# Tuning a helical minibinder against an SMI1/KNR4 family protein

The surface this binder covers, on an SMI1/KNR4 family protein from Pseudomonadota, is built largely from loops and strands, with a contribution from a helix. It offers exposed aromatic side chains interspersed with arginines and acidic residues. The 76-residue minibinder meets it with its second and third helices.

Target sequence: MNNYHTFNHLTLNITNPSELNPVTTDELRACEQKIGHKFEQGYVDFITRFGGGIFGGCYVRLYLPTTIVQNHFETIKRYQEYYFWDNGSDVLNKEQVLQSVCVGDTFSGDELIYVNGGYYILPREEDIIYAVGEKCSQAIEWQLVHNISNDPDEKTGNYGHCDEKGAYYFECCDF

Starting binder: MVEEMIAFLRELYDITEELSKEDDELYEEFYLAFLFYAKQFEGEFKKEGMLNVIFDLVDKLHALDREYFIRKKKEQ

This is the structural model for those sequences.
Amino acid sequence: MNNYHTFNHLTLNITNPSELNPVTTDELRACEQKIGHKFEQGYVDFITRFGGGIFGGCYVRLYLPTTIVQNHFETIKRYQEYYFWDNGSDVLNKEQVLQSVCVGDTFSGDELIYVNGGYYILPREEDIIYAVGEKCSQAIEWQLVHNISNDPDEKTGNYGHCDEKGAYYFECCDF
Amino acid sequence: MVEEMIAFLRELYDITEELSKEDDELYEEFYLAFLFYAKQFEGEFKKEGMLNVIFDLVDKLHALDREYFIRKKKEQ
Repeated sequence: MNNYHTFNHLTLNITNPSELNPVTTDELRACEQKIGHKFEQGYVDFITRFGGGIFGGCYVRLYLPTTIVQNHFETIKRYQEYYFWDNGSDVLNKEQVLQSVCVGDTFSGDELIYVNGGYYILPREEDIIYAVGEKCSQAIEWQLVHNISNDPDEKTGNYGHCDEKGAYYFECCDF
Repeated sequence: MVEEMIAFLRELYDITEELSKEDDELYEEFYLAFLFYAKQFEGEFKKEGMLNVIFDLVDKLHALDREYFIRKKKEQ
């Protein structure tokens, strides 16, 4: 199998291409109906082509639609019960966050949500909210470039967000 | 070697869990230590085709963390 693929502006090195787990459009649409939300087109394009997995070696995870459905209502309930992003209200208010879909996370516990035509990061350890793009590929790259990723050891470490050609690692995982 | 790495991460989790129950100021240090070592072990888990095992452990840690902070908020 060819390990190298392009997705929008990203060049990916898929480390386990025999393990790709793409979702059918019908399965994805069924998941949308279960949560009452539409997935962003870039997410749809990625998941139907590659499935879910991890970008940049253990740093950014993109969930399968079934995982999103399994977690959605408990995730929203958690946001209602423990909402602490009080200094992020000029980016998204609480009502908007409660209408979001969490489509992924980071190894550090930050959550990637989609709402109001955009992707946002809800940090684990900050009370602000980051706007990270309108397309799935932009949101993934934002995390890989800017912040898995204020950790100086990660900038100098051998985890490798990219290979020697500059392609971002992607590993297919069934989450 | 992966078995020893799993045992080490499990031990860190157990300590982190106990610190959360005691509301100990060292909780955050052990939470971050878990993530640090899980990340350091990534290469070995990839070689063995066991990357999903390390993510299962990380998911447990995040669940613990979220329950801890919900409990702390309710106690305020």

All structures and outcomes here are computed, so they are plausible predictions that no measurement has confirmed. Each variant is made from the reference, the best design up to that point, and compared with it.

## 1. Arg66→Glu

On this prediction, Arg66→Glu would make binding much weaker. Binder Arg66, on helix 3, forms a salt bridge with target Glu111 while lying against the like-charged target Arg78. Glutamate pairs with target Arg78 and Arg124 instead, which looks attractive, but the Glu111 bridge goes. Binder Glu28 also loses its bridge to Arg124, and binder Tyr31 loses its contacts with target Ser108 and Arg124. The new pairs apparently cannot repay those losses, and the change is dropped.

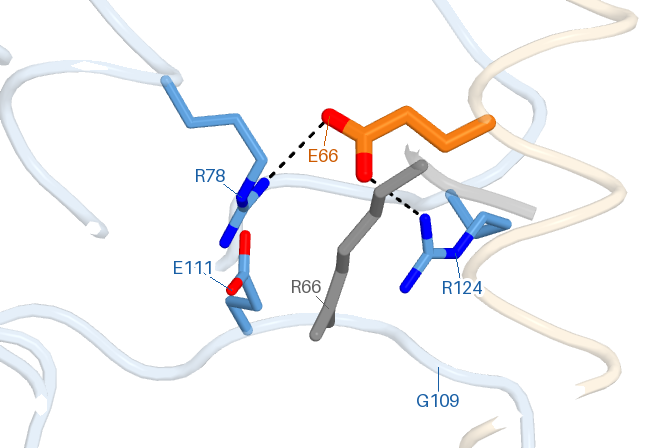
Arg66→Glu, with the old side chain gray, the new one orange, and target Arg78, Gly109, Glu111 and Arg124 blue. The close-ups each come from a single predicted structure, whose polar contacts are dashed; the discussion ignores those that don't recur across predictions.

## 2. Glu28→Tyr

The Glu28→Tyr variant is predicted to bind less strongly than the reference. Binder Glu28, on helix 2, bridges to target Arg124, though it also sits near target Glu125. Tyrosine removes that possible repulsion but finds no lasting contact, and binder Phe69 and Lys73 come off target Tyr82. The salt bridge seems to outweigh the awkward neighbour, and Glu28 stays.

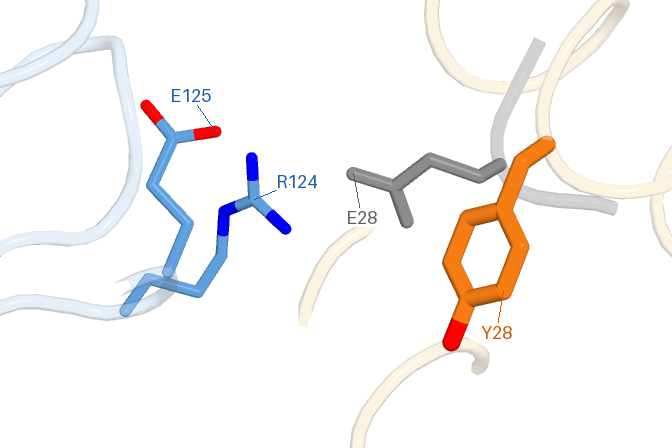
Glu28→Tyr beside target Arg124 and Glu125.

## 3. His62→Thr

Following His62→Thr, the target is expected to be bound less well than by the reference. From helix 3, binder His62 hydrogen-bonds to the backbone of target Phe107 and Gly109 and rests against Gly109. Threonine makes no consistent contact. Although it can form hydrogen bonds, it is probably too short to reach this backbone, so histidine is kept.

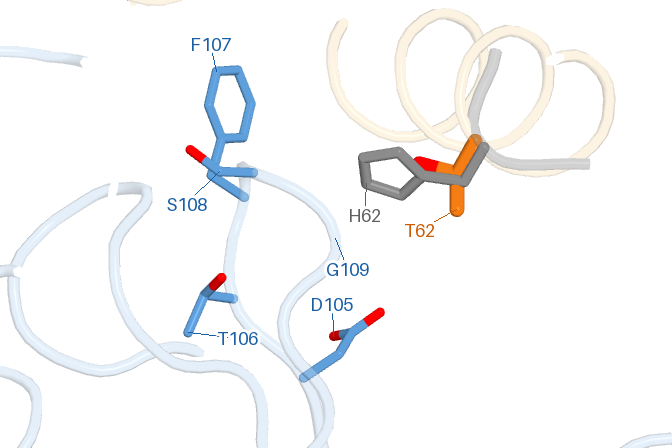
His62→Thr with the target stretch from Asp105 to Gly109.

## 4. Asp65→Trp

Relative to the reference, Asp65→Trp probably binds worse, as modelled. Binder Asp65, on helix 3, is another acidic partner for target Arg124. Tryptophan lies against that arginine but cannot balance its charge. The binder also loses the Glu28 bridge and the hydrogen bond from Tyr31 to the backbone of target Ser108, suggesting that the bulky ring disturbs the surrounding network. The change is discarded.

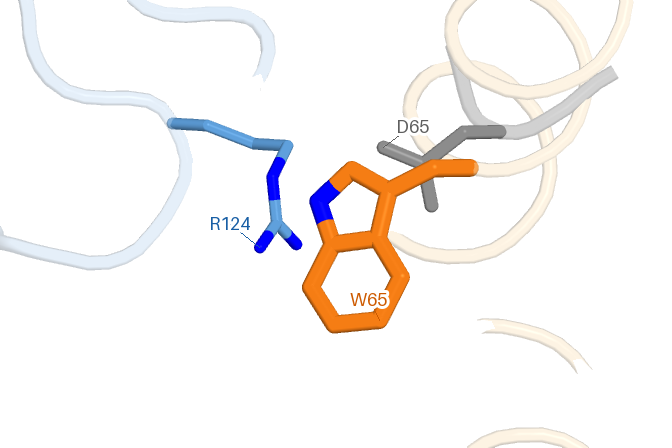
Asp65→Trp next to target Arg124.

## 5. Glu28→Met

The Glu28→Met variant is predicted to lose affinity for the target. Methionine is flexible and similar in reach to glutamate, but it only grazes target Arg124, and binder Tyr31 again loses its hydrogen bond. This points to charge as the useful property of Glu28, which remains in place.

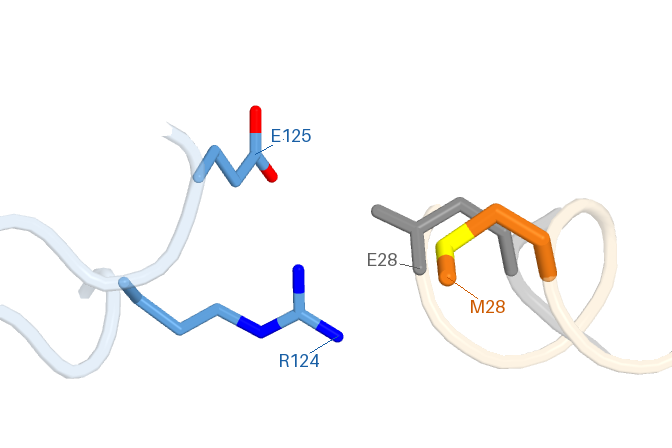
Glu28→Met near target Arg124 and Glu125.

## 6. Phe36→Tyr + Arg66→Leu

The Phe36→Tyr + Arg66→Leu variant is computed to be a worse binder than the reference. On helix 2, binder Phe36 only brushes target Asp153, and tyrosine finds no stable partner. Leucine at position 66 stays against target Arg78 without the charge repulsion, but gives up the bridge to target Glu111. That loss is a plausible cause, though the two changes are not separated here. Neither is kept.

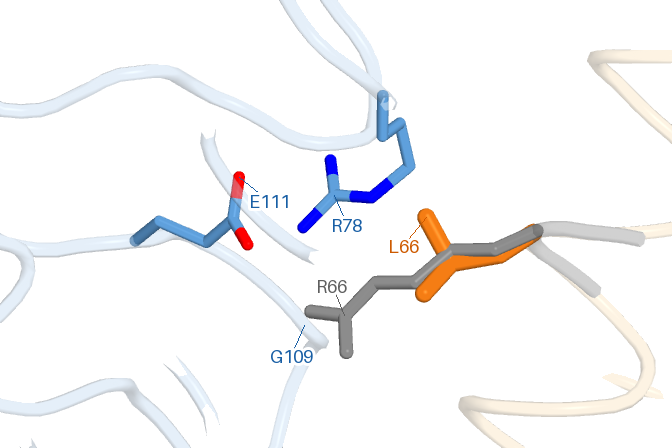
Arg66→Leu with target Arg78, Gly109 and Glu111.

## 7. Glu42→Arg + Arg66→Glu

By this prediction, Glu42→Arg + Arg66→Glu would weaken binding. Binder Glu42, on helix 2, rests on target Gly57 and Cys58; arginine contacts target Cys58 and Phe107 and bridges to target Glu154. Binder Glu66 again trades target Glu111 for Arg78 and Arg124, and the binder's Glu28 bridge and Tyr31 hydrogen bond disappear.

The setback is smaller than with Arg66→Glu alone, so Arg42 may compensate in part, but the whole binder shifts on the target, making any single contact hard to credit. The reference is unchanged.

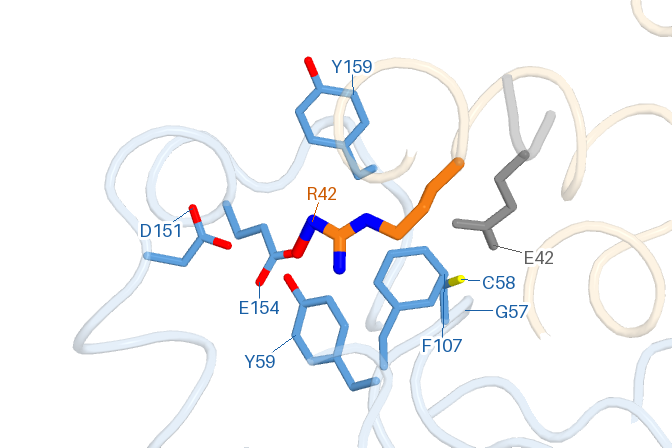
Glu42→Arg among target residues including Gly57, Cys58, Phe107 and Glu154.

## 8. Glu28→Trp

As modelled, the Glu28→Trp variant binds the target less strongly than the reference. Unlike tyrosine or methionine, tryptophan does settle against target Arg124. The salt bridge is still missing, however, as is the hydrogen bond of binder Tyr31. Covering the arginine appears to be a poor substitute for pairing with its charge, and glutamate is retained.

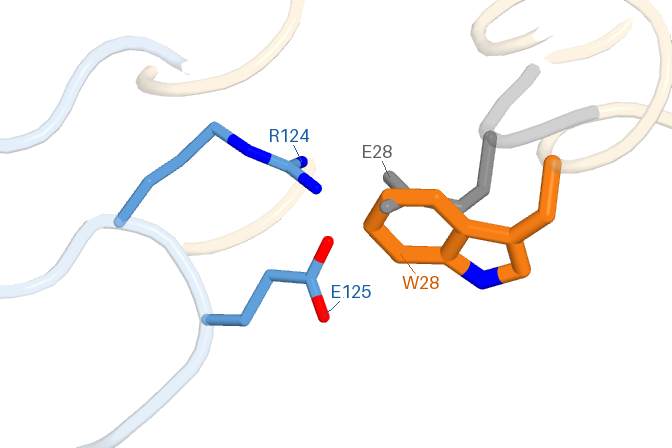
Glu28→Trp alongside target Arg124 and Glu125.

## 9. Arg66→Glu + Ile70→Leu

After Arg66→Glu + Ile70→Leu, the target is predicted to be held far less well than by the reference. Binder Glu66 now bridges only to target Arg78. One turn along helix 3, leucine keeps the contact that Ile70 makes with target Tyr82 but loses the one with Arg78.

The binder's Glu28 bridge survives this time, so its loss cannot explain every setback involving position 66. What they share is the missing bridge to target Glu111, although Leu70 may add its own cost. Both changes are dropped.

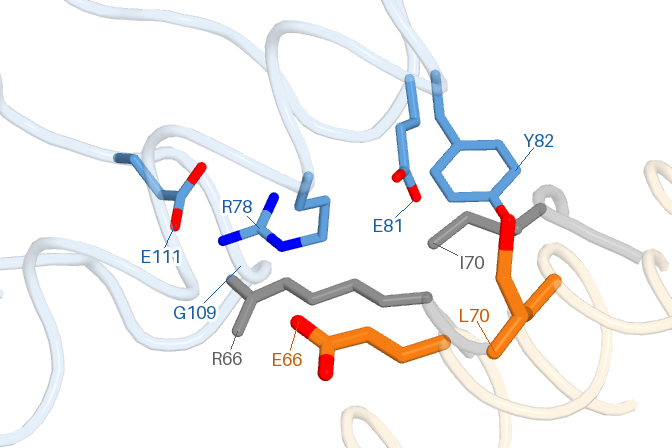
Arg66→Glu + Ile70→Leu with target Arg78, Glu81, Tyr82 and Glu111.

## 10. Asp65→Tyr

Compared with the reference, Asp65→Tyr is expected to bind worse. Tyrosine behaves much as tryptophan does here, replacing the salt bridge to target Arg124 with packing, while the binder's Glu28 bridge and Tyr31 hydrogen bond are lost. Seeing this with two different rings suggests that the small acid helps position Arg124 for its other partners. Asp65 stays.

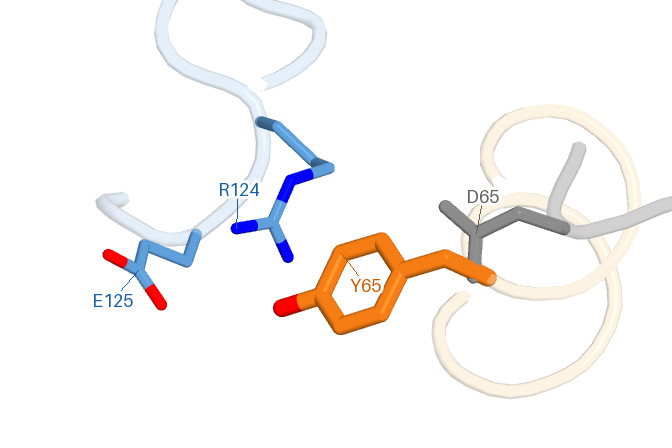
Asp65→Tyr beside target Arg124 and Glu125.

## 11. Lys39→Arg

The Lys39→Arg variant is predicted to gain affinity for the target. Binder Lys39, on helix 2, lies against target Tyr59 and Tyr159 and bridges to target Glu154. Arginine keeps that bridge, adds one to target Asp151, and packs instead against target Phe107 and Glu154. Its broad guanidinium group can engage neighbouring carboxylates together, which probably suits this acidic loop.

Farther away, binder Phe69 and Lys73 move from target Tyr82 to Phe84, and Phe69 also meets target Arg124. This variant becomes the reference.

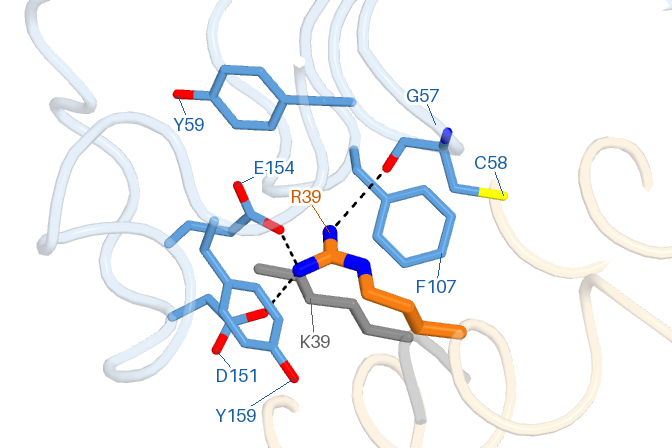
Lys39→Arg with target Tyr59, Phe107, Asp151, Glu154 and Tyr159.

## 12. Glu28→Arg

The Glu28→Arg variant is computed to be a far worse binder than the new reference. Reversing the charge swaps the roles of two target residues: Glu125 becomes a salt-bridge partner and Arg124 a like-charged neighbour. Binder Phe69 also loses contact with Arg124. Of the two possible partners, Arg124 appears to matter much more, and the change is rejected.

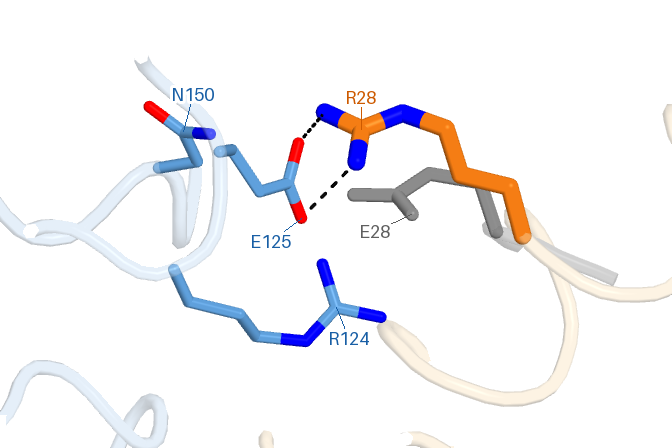
Glu28→Arg with target Arg124, Glu125 and Asn150.

## 13. Glu28→Trp + Asp65→Trp

On this prediction, Glu28→Trp + Asp65→Trp would weaken binding greatly. Binder Trp28 only skims target Arg124 and Glu125, while Trp65 lies on Arg124, which is now without either acidic partner from the binder. Also lost are the hydrogen bond of binder Tyr31 and the bridge from binder Arg39 to target Asp151. Each tryptophan is unfavorable alone in the starting design, so both probably contribute. Neither is carried forward.

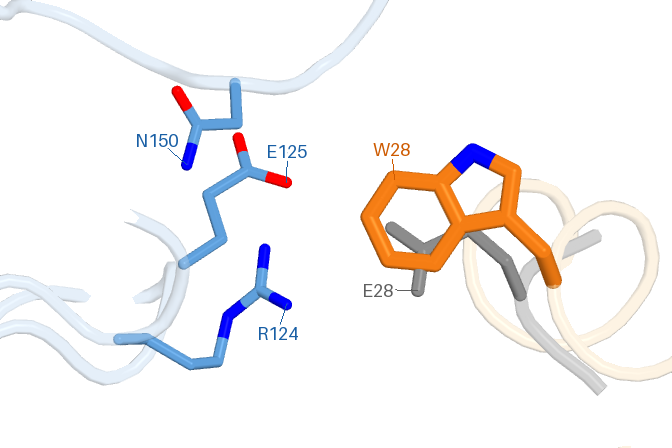
Glu28→Trp near target Arg124, Glu125 and Asn150.

## 14. Glu42→Tyr + Phe69→Arg

The Glu42→Tyr + Phe69→Arg variant is predicted to bind more strongly than the reference. Binder Tyr42 keeps the glutamate's contacts with target Gly57 and Cys58, extends to target Ile54 and Glu171, and hydrogen-bonds to Glu171. On helix 3, binder Arg69 lies against target Phe84 and Arg124 as phenylalanine does, and adds a hydrogen bond to the Arg124 backbone despite the like charge. Nearby, binder Lys74 gives up a hydrogen bond to target Tyr82 and gains a bridge to target Glu81.

Both new side chains preserve packing while adding a hydrogen bond, a plausible source of the gain, but neither is tested alone. The pair joins Arg39 in the reference.

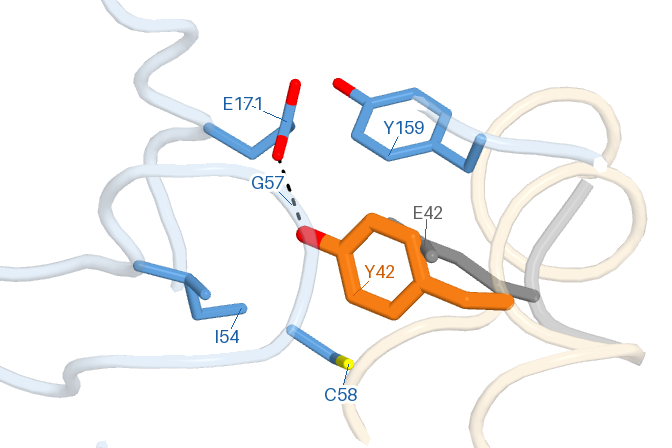
Glu42→Tyr with target Ile54, Gly57, Cys58, Tyr159 and Glu171.

## 15. Lys74→Leu

Following Lys74→Leu, the target is expected to be bound about as well as by the reference. Near the end of helix 3, binder Lys74 touches and bridges to target Glu81, whereas leucine rests on target Tyr82. An ion pair and a hydrophobic contact seem roughly interchangeable here, and the reference keeps its lysine.

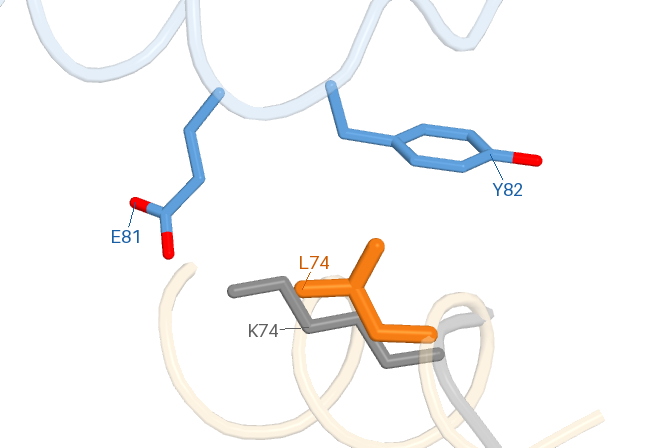
Lys74→Leu beside target Glu81 and Tyr82.

## What the predictions favor on this target

The best design overall carries Lys39→Arg + Glu42→Tyr + Phe69→Arg. It is predicted to bind far better than the starting design, and its interface is modelled with confidence.

Final binder: MVEEMIAFLRELYDITEELSKEDDELYEEFYLAFLFYARQFYGEFKKEGMLNVIFDLVDKLHALDREYRIRKKKEQ

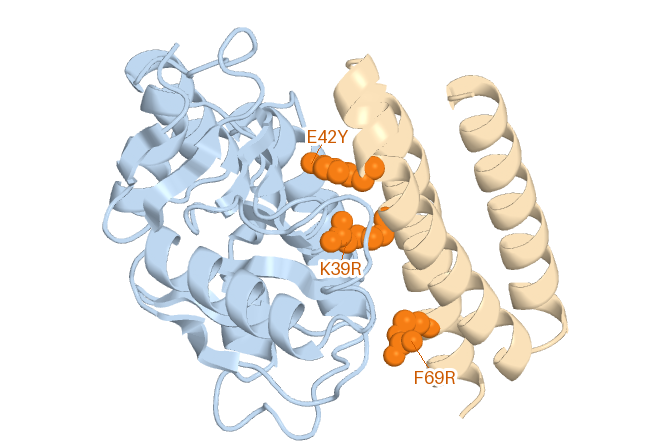
The final complex, with the target pale blue, the binder pale orange, and the changed binder side chains Arg39, Tyr42 and Arg69 as orange spheres.

The modelled interface has a hydrophobic centre, where binder Leu35, Ala38, Phe55 and Val58 surround target Phe107. These positions are never varied, so their importance is inferred from structure alone.

Around that centre, the predictions favor specific polar partners. Target Arg124 is best served by acids at binder positions 28 and 65, with binder Tyr31 alongside. Binder His62 reaches backbone that threonine does not, and binder Arg66 pairs with target Glu111. Arginine is favored over lysine at binder position 39, facing target Asp151. Tyrosine at 42 and arginine at 69 are favored as a pair, each combining packing with a hydrogen bond, while position 74 accepts lysine or leucine.

The predictions argue against replacing the acids around target Arg124 with aromatic or hydrophobic side chains, and especially against reversing the charge at binder position 28 or 66. A nearby like charge is not enough reason to change a residue that already holds a salt bridge on this surface.